User: A glutamate on a helix, near an N-terminal strand and a mostly acidic loop, marks the site on my target, a DUF3253 domain-containing protein from Didymodactylos carnosus. The binder is a nanobody.

Target: MSIVRIDSIAIRDSLLKFGEKRGLTKTFCPSEVARQLYGEKDEGWRELMQPVRDEAKKLINENLLVCIQQGQITDIEKARGPIRLQIKK

Starting binder: EVQLQASGGGLVQAGGSLRLSCAASGSNATFLVMAWYRQSPGKERELVAKSSSRGITYADSVKGRFTISNDAAKNTVDLQMNSLKPEDTAVYYCNALVFTIVGGGLVFDLVWGQGTQVTVSS

A model of the two together, with the target as the first chain:
């Protein structure tokens, strides 16, 4: 029996690690973070998408990430459809 | 803290039935995903059945024979297994993604239960 805890600290850490791995020239999808935190092959990672987006908003407000759609920085609060994230320097 | 315990396994003849139960204890958690997995010797663990807000999914190999159901009042997730075959022999595990609200924030836990052995003889 095992338990893996996924809280705001874990989500924040994963977002920043993905951003650093991709660097200043590449983006990553929030779903990559949700899938990594969930760890299983089934689609249950989708239940983590809103928590991941919520933490990404905090990081954007701290000027640590930006939200990208179709190659343009956009407001994550107003974005519709798929978004990408990128580390900010 | 949520704990999961799978039970109901055993030895059964091919064509028989078993009902597995996964009991949850230890918290006021809300279940987002509830799933049954199985693992045979020398093979990777595979999804058997899953229930979530997005519906129910079954592995192709068990469709029409297995039924997942849940009872929120008892905090159990059951797997009814009918028309059992020797290839269904495995250790069956239940798994859940749960959350609780703590001080206005959400905490998510991915929990695996202890397994229960199912053996189907020819």
């Amino acid at each position: 029996m095992s338990i893996v805890r996924i809280d705001s600290i874990a989500i924040r850490d994963s977002l920043l690690k993905f951003g650093e791995k991709r660097g200043l020239t590449k983006t990553f999808c929030p779903s990559e973070v949700a899938r990594q935190l969930y760890g299983e092959k089934d689609e249950g990672w989708r239940e983590l998408m809103q928590p991941v987006r919520d933490e990404a908003k905090k990081l954007i407000n701290e000027n640590l990430l930006v939200c990208i759609q179709q190659g343009q920085i956009t407001d994550i609060e107003k974005a519709r459809g798929p978004i990408r994230l990128q580390i900010k320097k | 803290e949520v704990q999961l315990q799978a039970s109901g396994g055993g030895l059964v003849q091919a064509g028989g039935s078993l009902r597995l139960s996964c009991a949850a204890s230890g918290s006021n958690a809300t279940f987002l995903v509830m799933a049954w997995y199985r693992q045979s010797p020398g093979k990777e663990r595979e999804l058997v059945a899953k229930s979530s807000s997005r519906g129910i999914t079954y592995a192709d190999s068990v469709k029409g024979r297995f039924t997942i159901s849940n009872d929120a009042a008892k905090n159990t997730v059951d797997l009814q297994m009918n028309s059992l075959k020797p290839e269904d022999t495995a250790v069956y595990y239940c798994n859940a993604l749960v959350f609780t609200i703590v001080g206005g924030g959400l905490v998510f836990d991915l929990v695996w239960g202890q397994g229960t052995q199912v053996t189907v003889s020819s």

How do they meet?

Reply: That glutamate is the target's Glu47, and all three binder CDRs reach it. Binder residues Phe108, Leu110 and Trp112 pair backbone to backbone with the target's strand at Ile6, Val4 and Ser2, while the binder's framework meets the acidic loop. Numbering runs sequentially along each chain and follows no antibody scheme.

Every structure and outcome here is a computed prediction, unconfirmed by experiment. Each mutant is built from and compared with the reference, meaning the best design so far.

User: If the binder changes Lys50 to Arg and Phe108 to Arg, would you call it stronger or weaker?

Reply: Neither; predicted binding is comparable. The salt bridge from position 50 moves from target Glu43 to Asp42. Arg108 keeps the backbone bond to target Ile6 and still reaches Pro51, but stops packing against Ile6 and Leu48. Both substitutions may be mild, or they may cancel.

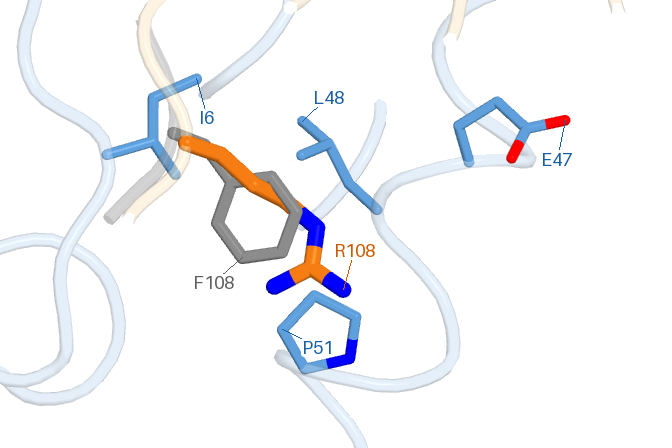
Binder Phe108 to Arg, with the old side chain gray, the new one orange, and target Ile6, Glu47, Leu48 and Pro51 blue. Throughout, dashed lines are the polar contacts of just the one model drawn; the text goes by what most predictions agree on, which may be fewer bonds.

User: Does Phe108 to Tyr reduce the binder's affinity?

Reply: No, it is predicted to raise it, and this mutant becomes the reference. Like phenylalanine, tyrosine rests against target Ile6, Leu48 and Pro51, a hydrophobic patch suited to a ring. Elsewhere, binder Tyr37 gains a hydrogen bond to target Tyr38, while binder Trp112 loses one to target Glu40. That exchange leaves the gain without a clear explanation.

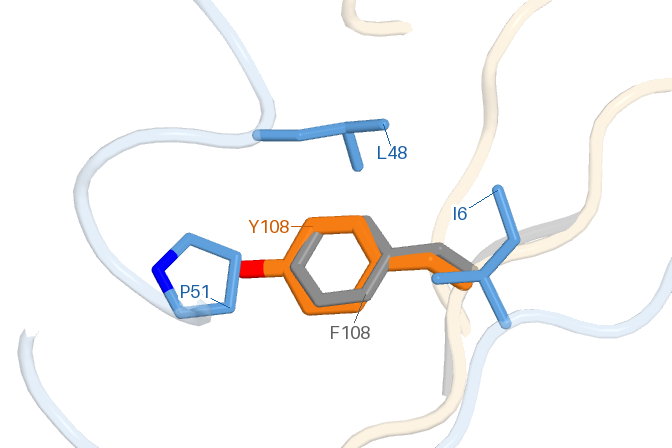
Binder Phe108 to Tyr, with target Ile6, Leu48 and Pro51.

User: I only have budget for mutants that improve binding. Does Val33 to Ile with Val98 to Thr qualify?

Reply: It qualifies; predicted binding goes up greatly, and both substitutions carry forward. In CDR1, Val33 only grazes target Gly44 and Glu47, whereas isoleucine settles against both. Its extra carbon plausibly fills space beside the glycine, which has no side chain. Binder position 98 makes no lasting contact either way, though this pair cannot separate the contributions.

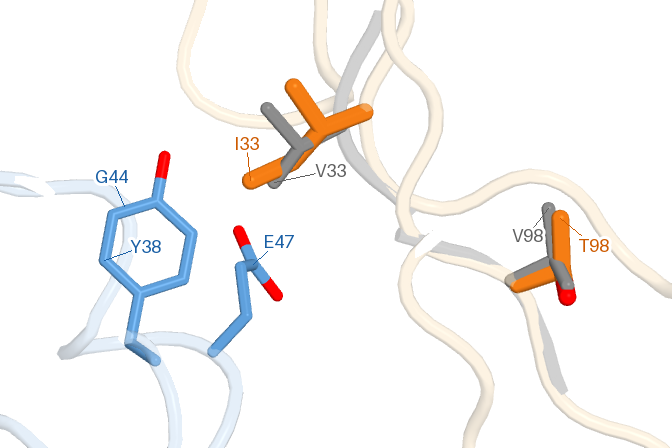
Binder Val33 to Ile and Val98 to Thr, with target Tyr38, Gly44 and Glu47.

User: Does Thr100 to Ser make this a better binder?

Reply: No, it is predicted to be no different. This CDR3 position has no stable contact with the target, with or without threonine's methyl group.

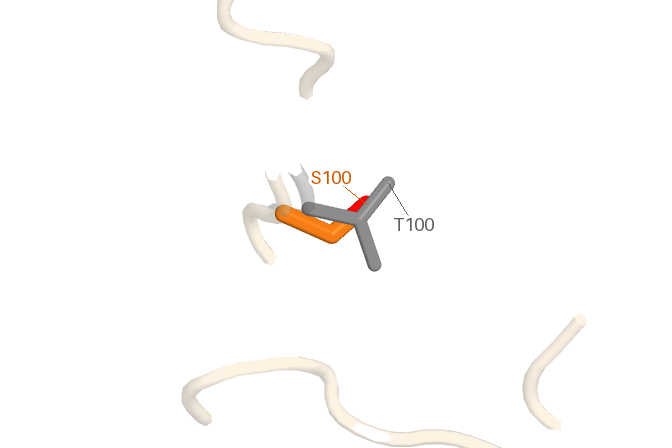
Binder Thr100 to Ser, with no target residue near enough to draw.

User: Could Ile33 to Val, together with Thr100 to Ser, weaken the interaction?

Reply: Yes, it is expected to weaken it. Valine loses target Gly44 and only brushes Glu47, although binder Leu32 picks up contact with that glutamate. Ser100 still makes no contact and is neutral alone, so the shorter side chain at 33 is the likely cause.

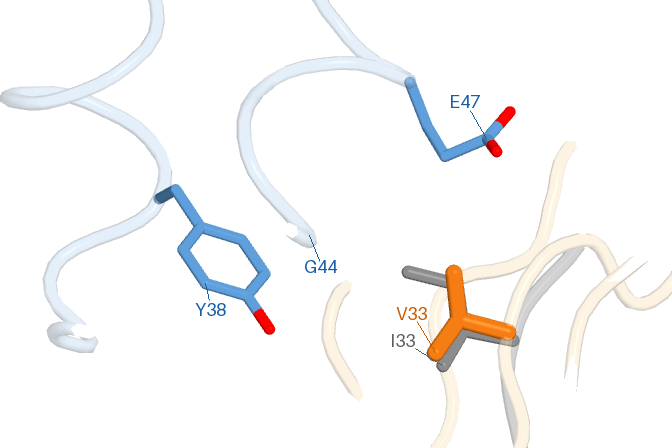
Binder Ile33 to Val, with target Tyr38, Gly44 and Glu47.

User: With Asp109 to Glu and Leu110 to Ser, would you call the binder stronger or weaker?

Reply: Much weaker, by prediction. In the reference, Asp109 forms a salt bridge with target Arg5, while Leu110 bonds to the backbone of target Val4 and lies against Ile6 and Tyr38. The mutant cannot be placed reliably on the target, so its contacts are unknown. A small, polar serine may remove hydrophobic support for the strand pairing, but neither substitution is isolated.

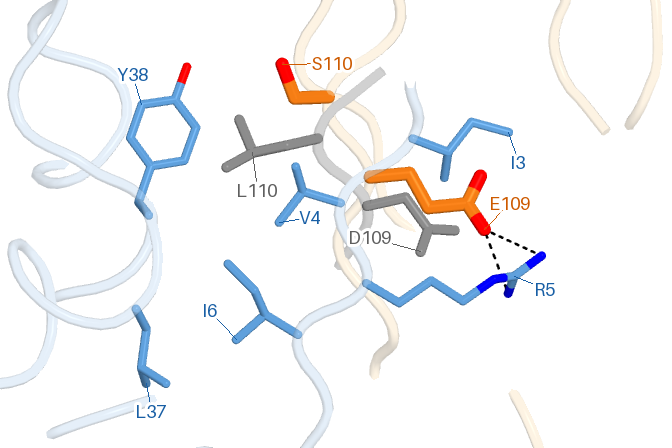
Binder Asp109 to Glu and Leu110 to Ser, with target Val4, Arg5, Ile6 and Tyr38.

User: Does Val102 to Ile reduce the binder's affinity?

Reply: No, modelled affinity stays about as it is. Valine has no steady partner, and the longer isoleucine just skims target Arg5, apparently too lightly to matter.

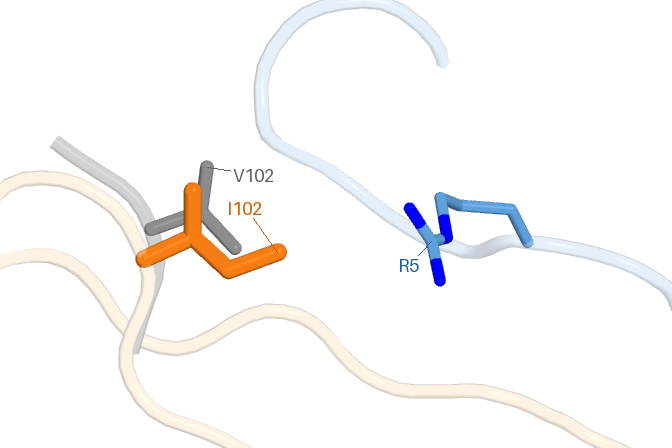
Binder Val102 to Ile, with target Arg5.

User: Does Thr30 to Asn qualify for my budget?

Reply: It doesn't; predicted binding is flat. One small polar side chain replaces another in CDR1, and neither engages the target.

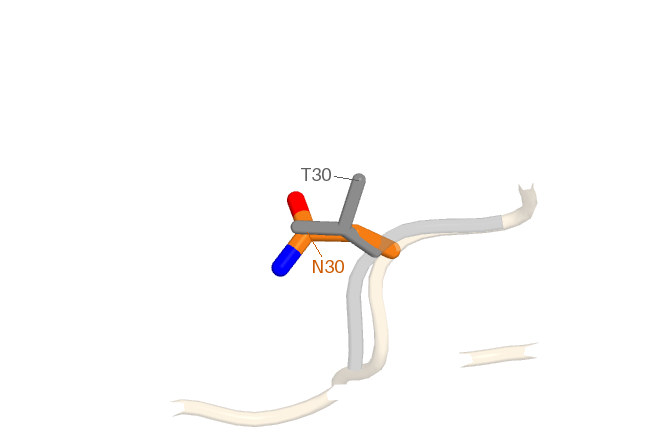
Binder Thr30 to Asn, with no target residue within drawing range.

User: Does Asn28 to Ile make it a better binder?

Reply: No, the prediction is much the same. This CDR1 side chain turns from polar to hydrophobic but finds no target surface to settle on.

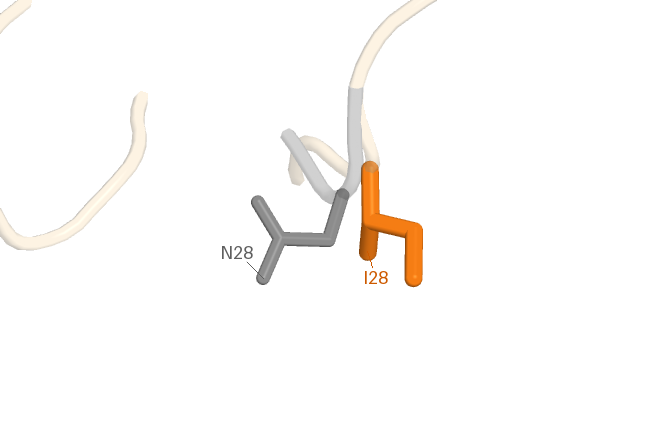
Binder Asn28 to Ile, with no target residue close enough to show.

User: Could Asn28 to Ile combined with Phe99 to Lys weaken the interaction?

Reply: Unlikely; it is predicted to strengthen it, and both substitutions join the reference. Neither position holds a contact with the target before or after, so contacts do not explain the gain. Since Ile28 alone is neutral, Lys99 or the combination seems responsible. Added positive charge might suit this acidic site at a distance, but that is conjecture.

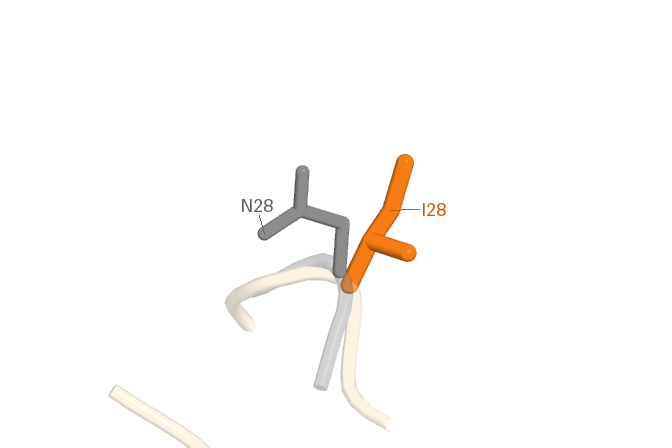
Binder Asn28 to Ile in the double mutant, with no target residue near enough to draw.

User: If Ile33 to Val is made alone, is the binder stronger or weaker?

Reply: Weaker, in the prediction. The fit against target Gly44 and Glu47 again shrinks to a glancing touch on Glu47. This isolates position 33 and supports the idea that isoleucine's extra carbon fills useful space.

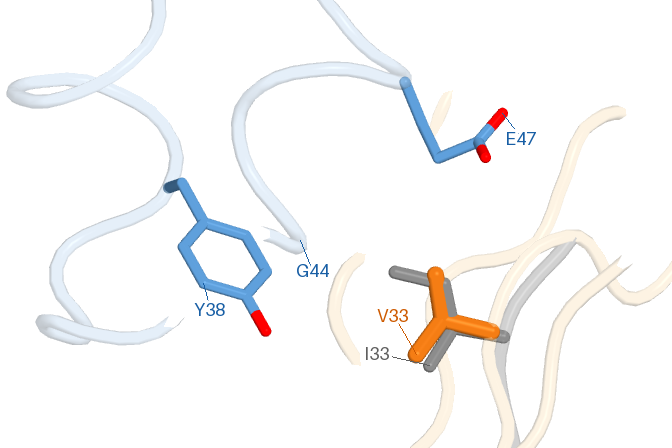
Binder Ile33 to Val alone, with target Tyr38, Gly44 and Glu47.

User: Does Leu32 to Arg with Asp109 to Trp reduce the binder's affinity?

Reply: No, it leaves predicted affinity about level. Arg32 stays against target Glu47 and adds a salt bridge to it. Trp109 still lies on target Ile3 and Arg5 but loses aspartate's salt bridge to Arg5. One bridge may offset the other, or neither may matter much.

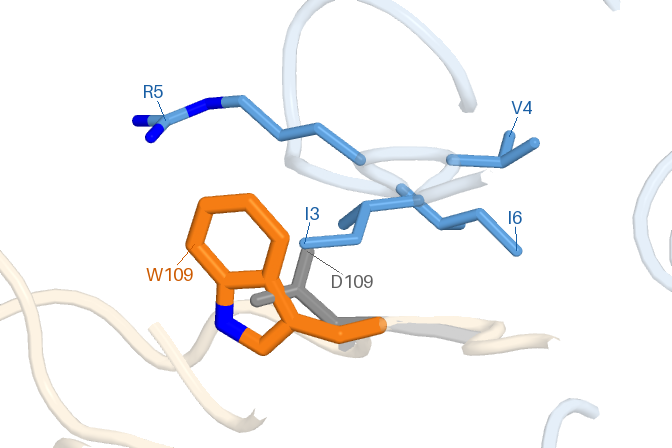
Binder Asp109 to Trp, with the target strand from Ile3 to Ile6.

User: Does Ser53 to Thr with Arg54 to Pro earn a place in my budget?

Reply: It doesn't; predicted binding drops sharply. In the reference's CDR2, Ser53 lightly touches target Glu47 and Arg54 forms a salt bridge with it. Both contacts vanish, the binder shifts, and its Ile33 leaves target Gly44. Proline removes a positive charge and constrains the backbone, either of which could hurt, though threonine may share the blame.

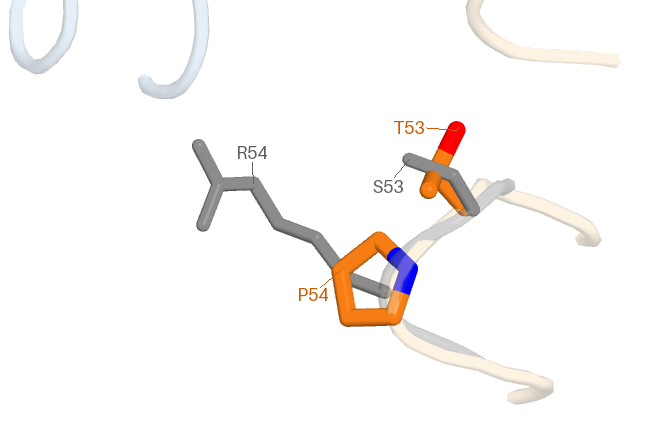
Binder Ser53 to Thr and Arg54 to Pro, with the old binder laid onto the new pose and no target residue close enough to draw.

User: Does Asp109 to Lys make this a better binder?

Reply: No, it is expected to be no different. Lysine keeps contact with target Ile3 but replaces the salt bridge with a like charge near target Arg5. Tolerance of this reversal suggests that the bridge contributes little.

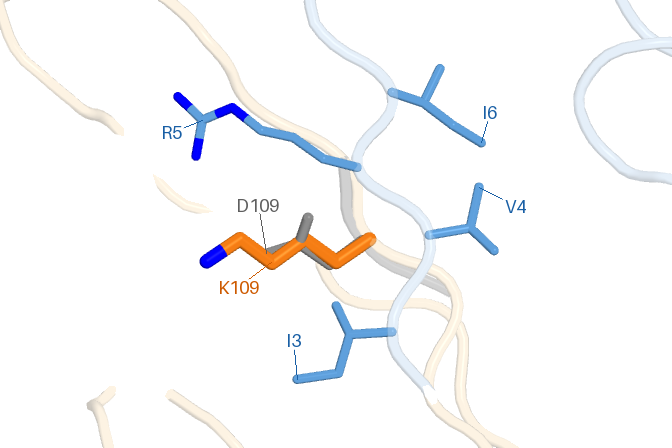
Binder Asp109 to Lys, with target Ile3, Val4, Arg5 and Ile6.

User: Could Tyr108 to Asn with Asp109 to Asn weaken the interaction?

Reply: Yes, the prediction is that it weakens it. Asn108 keeps the backbone bond and touches target Ile6 and Leu48, but no longer reaches Pro51. Asn109 retains target Ile3 and loses Arg5. Because binder position 109 tolerates even lysine, the smaller side chain at 108 is the likelier cause.

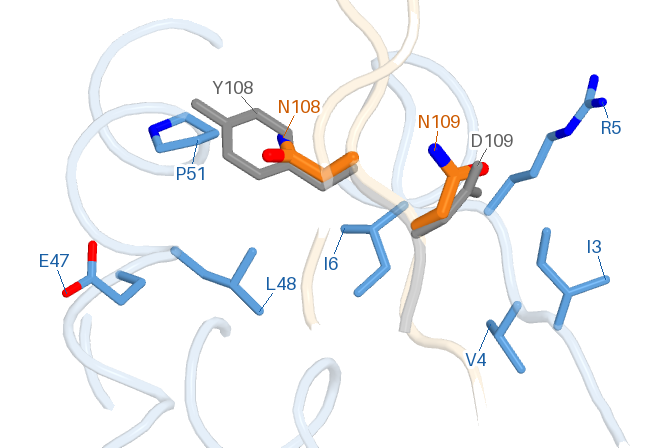
Binder Tyr108 to Asn and Asp109 to Asn, with target Ile3, Arg5, Ile6, Leu48 and Pro51.

User: With Leu32 to Glu, would you call the binder stronger or weaker?

Reply: Far weaker, as modelled. Leucine rests on target Glu47, whereas glutamate holds no contact. The binder moves, separating its Ile33 from target Gly44 and breaking its Tyr37 hydrogen bond to target Tyr38. Since a mutant carrying Arg32 holds level, repulsion between the glutamates is a more plausible reason than simply losing leucine.

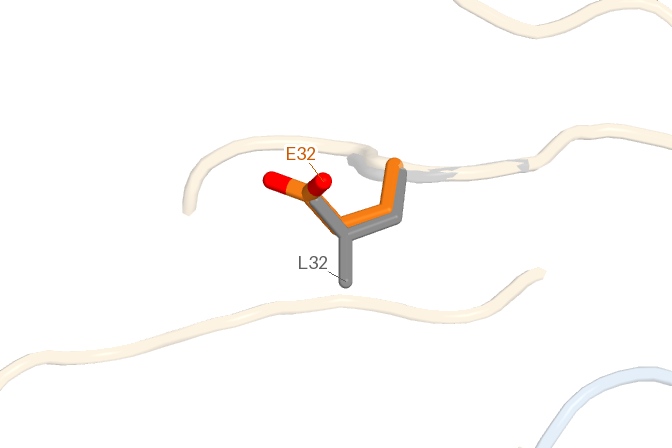
Binder Leu32 to Glu, with the old binder overlaid on the new pose and no target residue near enough to show.

User: Does Leu106 to Val with Asp109 to Asn reduce the binder's affinity?

Reply: No, computed affinity is about unchanged. Position 106 makes no lasting contact in either form, and Asn109 again keeps target Ile3 while giving up Arg5. This strengthens the case that binder Asn108 causes the loss in the other Asn109 mutant.

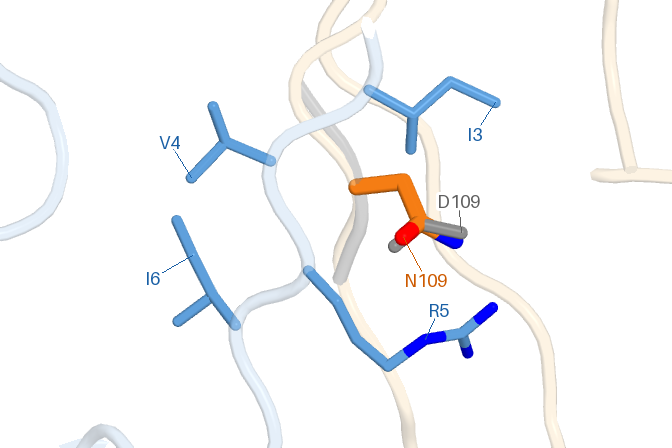
Binder Asp109 to Asn, with target Ile3, Val4, Arg5 and Ile6.

User: Which design is best overall?

Reply: The one carrying Asn28 to Ile, Val33 to Ile, Val98 to Thr, Phe99 to Lys and Phe108 to Tyr. It is predicted to bind far better than the start, with a confidently modelled interface.

Final binder: EVQLQASGGGLVQAGGSLRLSCAASGSIATFLIMAWYRQSPGKERELVAKSSSRGITYADSVKGRFTISNDAAKNTVDLQMNSLKPEDTAVYYCNALTKTIVGGGLVYDLVWGQGTQVTVSS

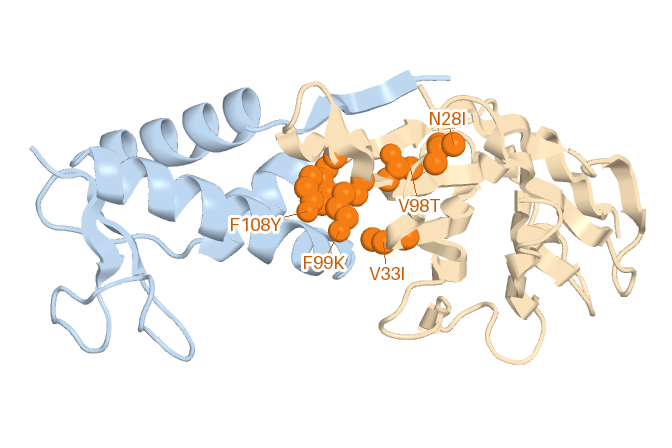
The whole final complex, with the target pale blue, the binder pale orange, and side chains that differ from the start as orange spheres.

User: What does this target want from a binder?

Reply: Along the target's strand, the predictions favor backbone pairing through binder positions 108, 110 and 112. Position 108 seems to need a side chain large enough to reach target Pro51, with tyrosine the best tried. Hydrophobic Leu110 is worth keeping against target Tyr38, though the evidence comes from a double substitution. Position 109 tolerates losing or reversing its charge.

At the target's helix, they favor binder Ile33 against Gly44 and Glu47, with leucine or arginine at 32 and Arg54 offering that glutamate a positive partner. At the target's loop, the best design has salt bridges from binder Glu44 to target Lys41, binder Arg45 to target Glu40, and binder Lys50 to target Asp42 and Glu43, none probed alone.

The predictions argue against shortening binder position 33, putting an acid at 32, or combining Thr53 with Pro54, and they suggest avoiding small polar side chains at 108 and 110.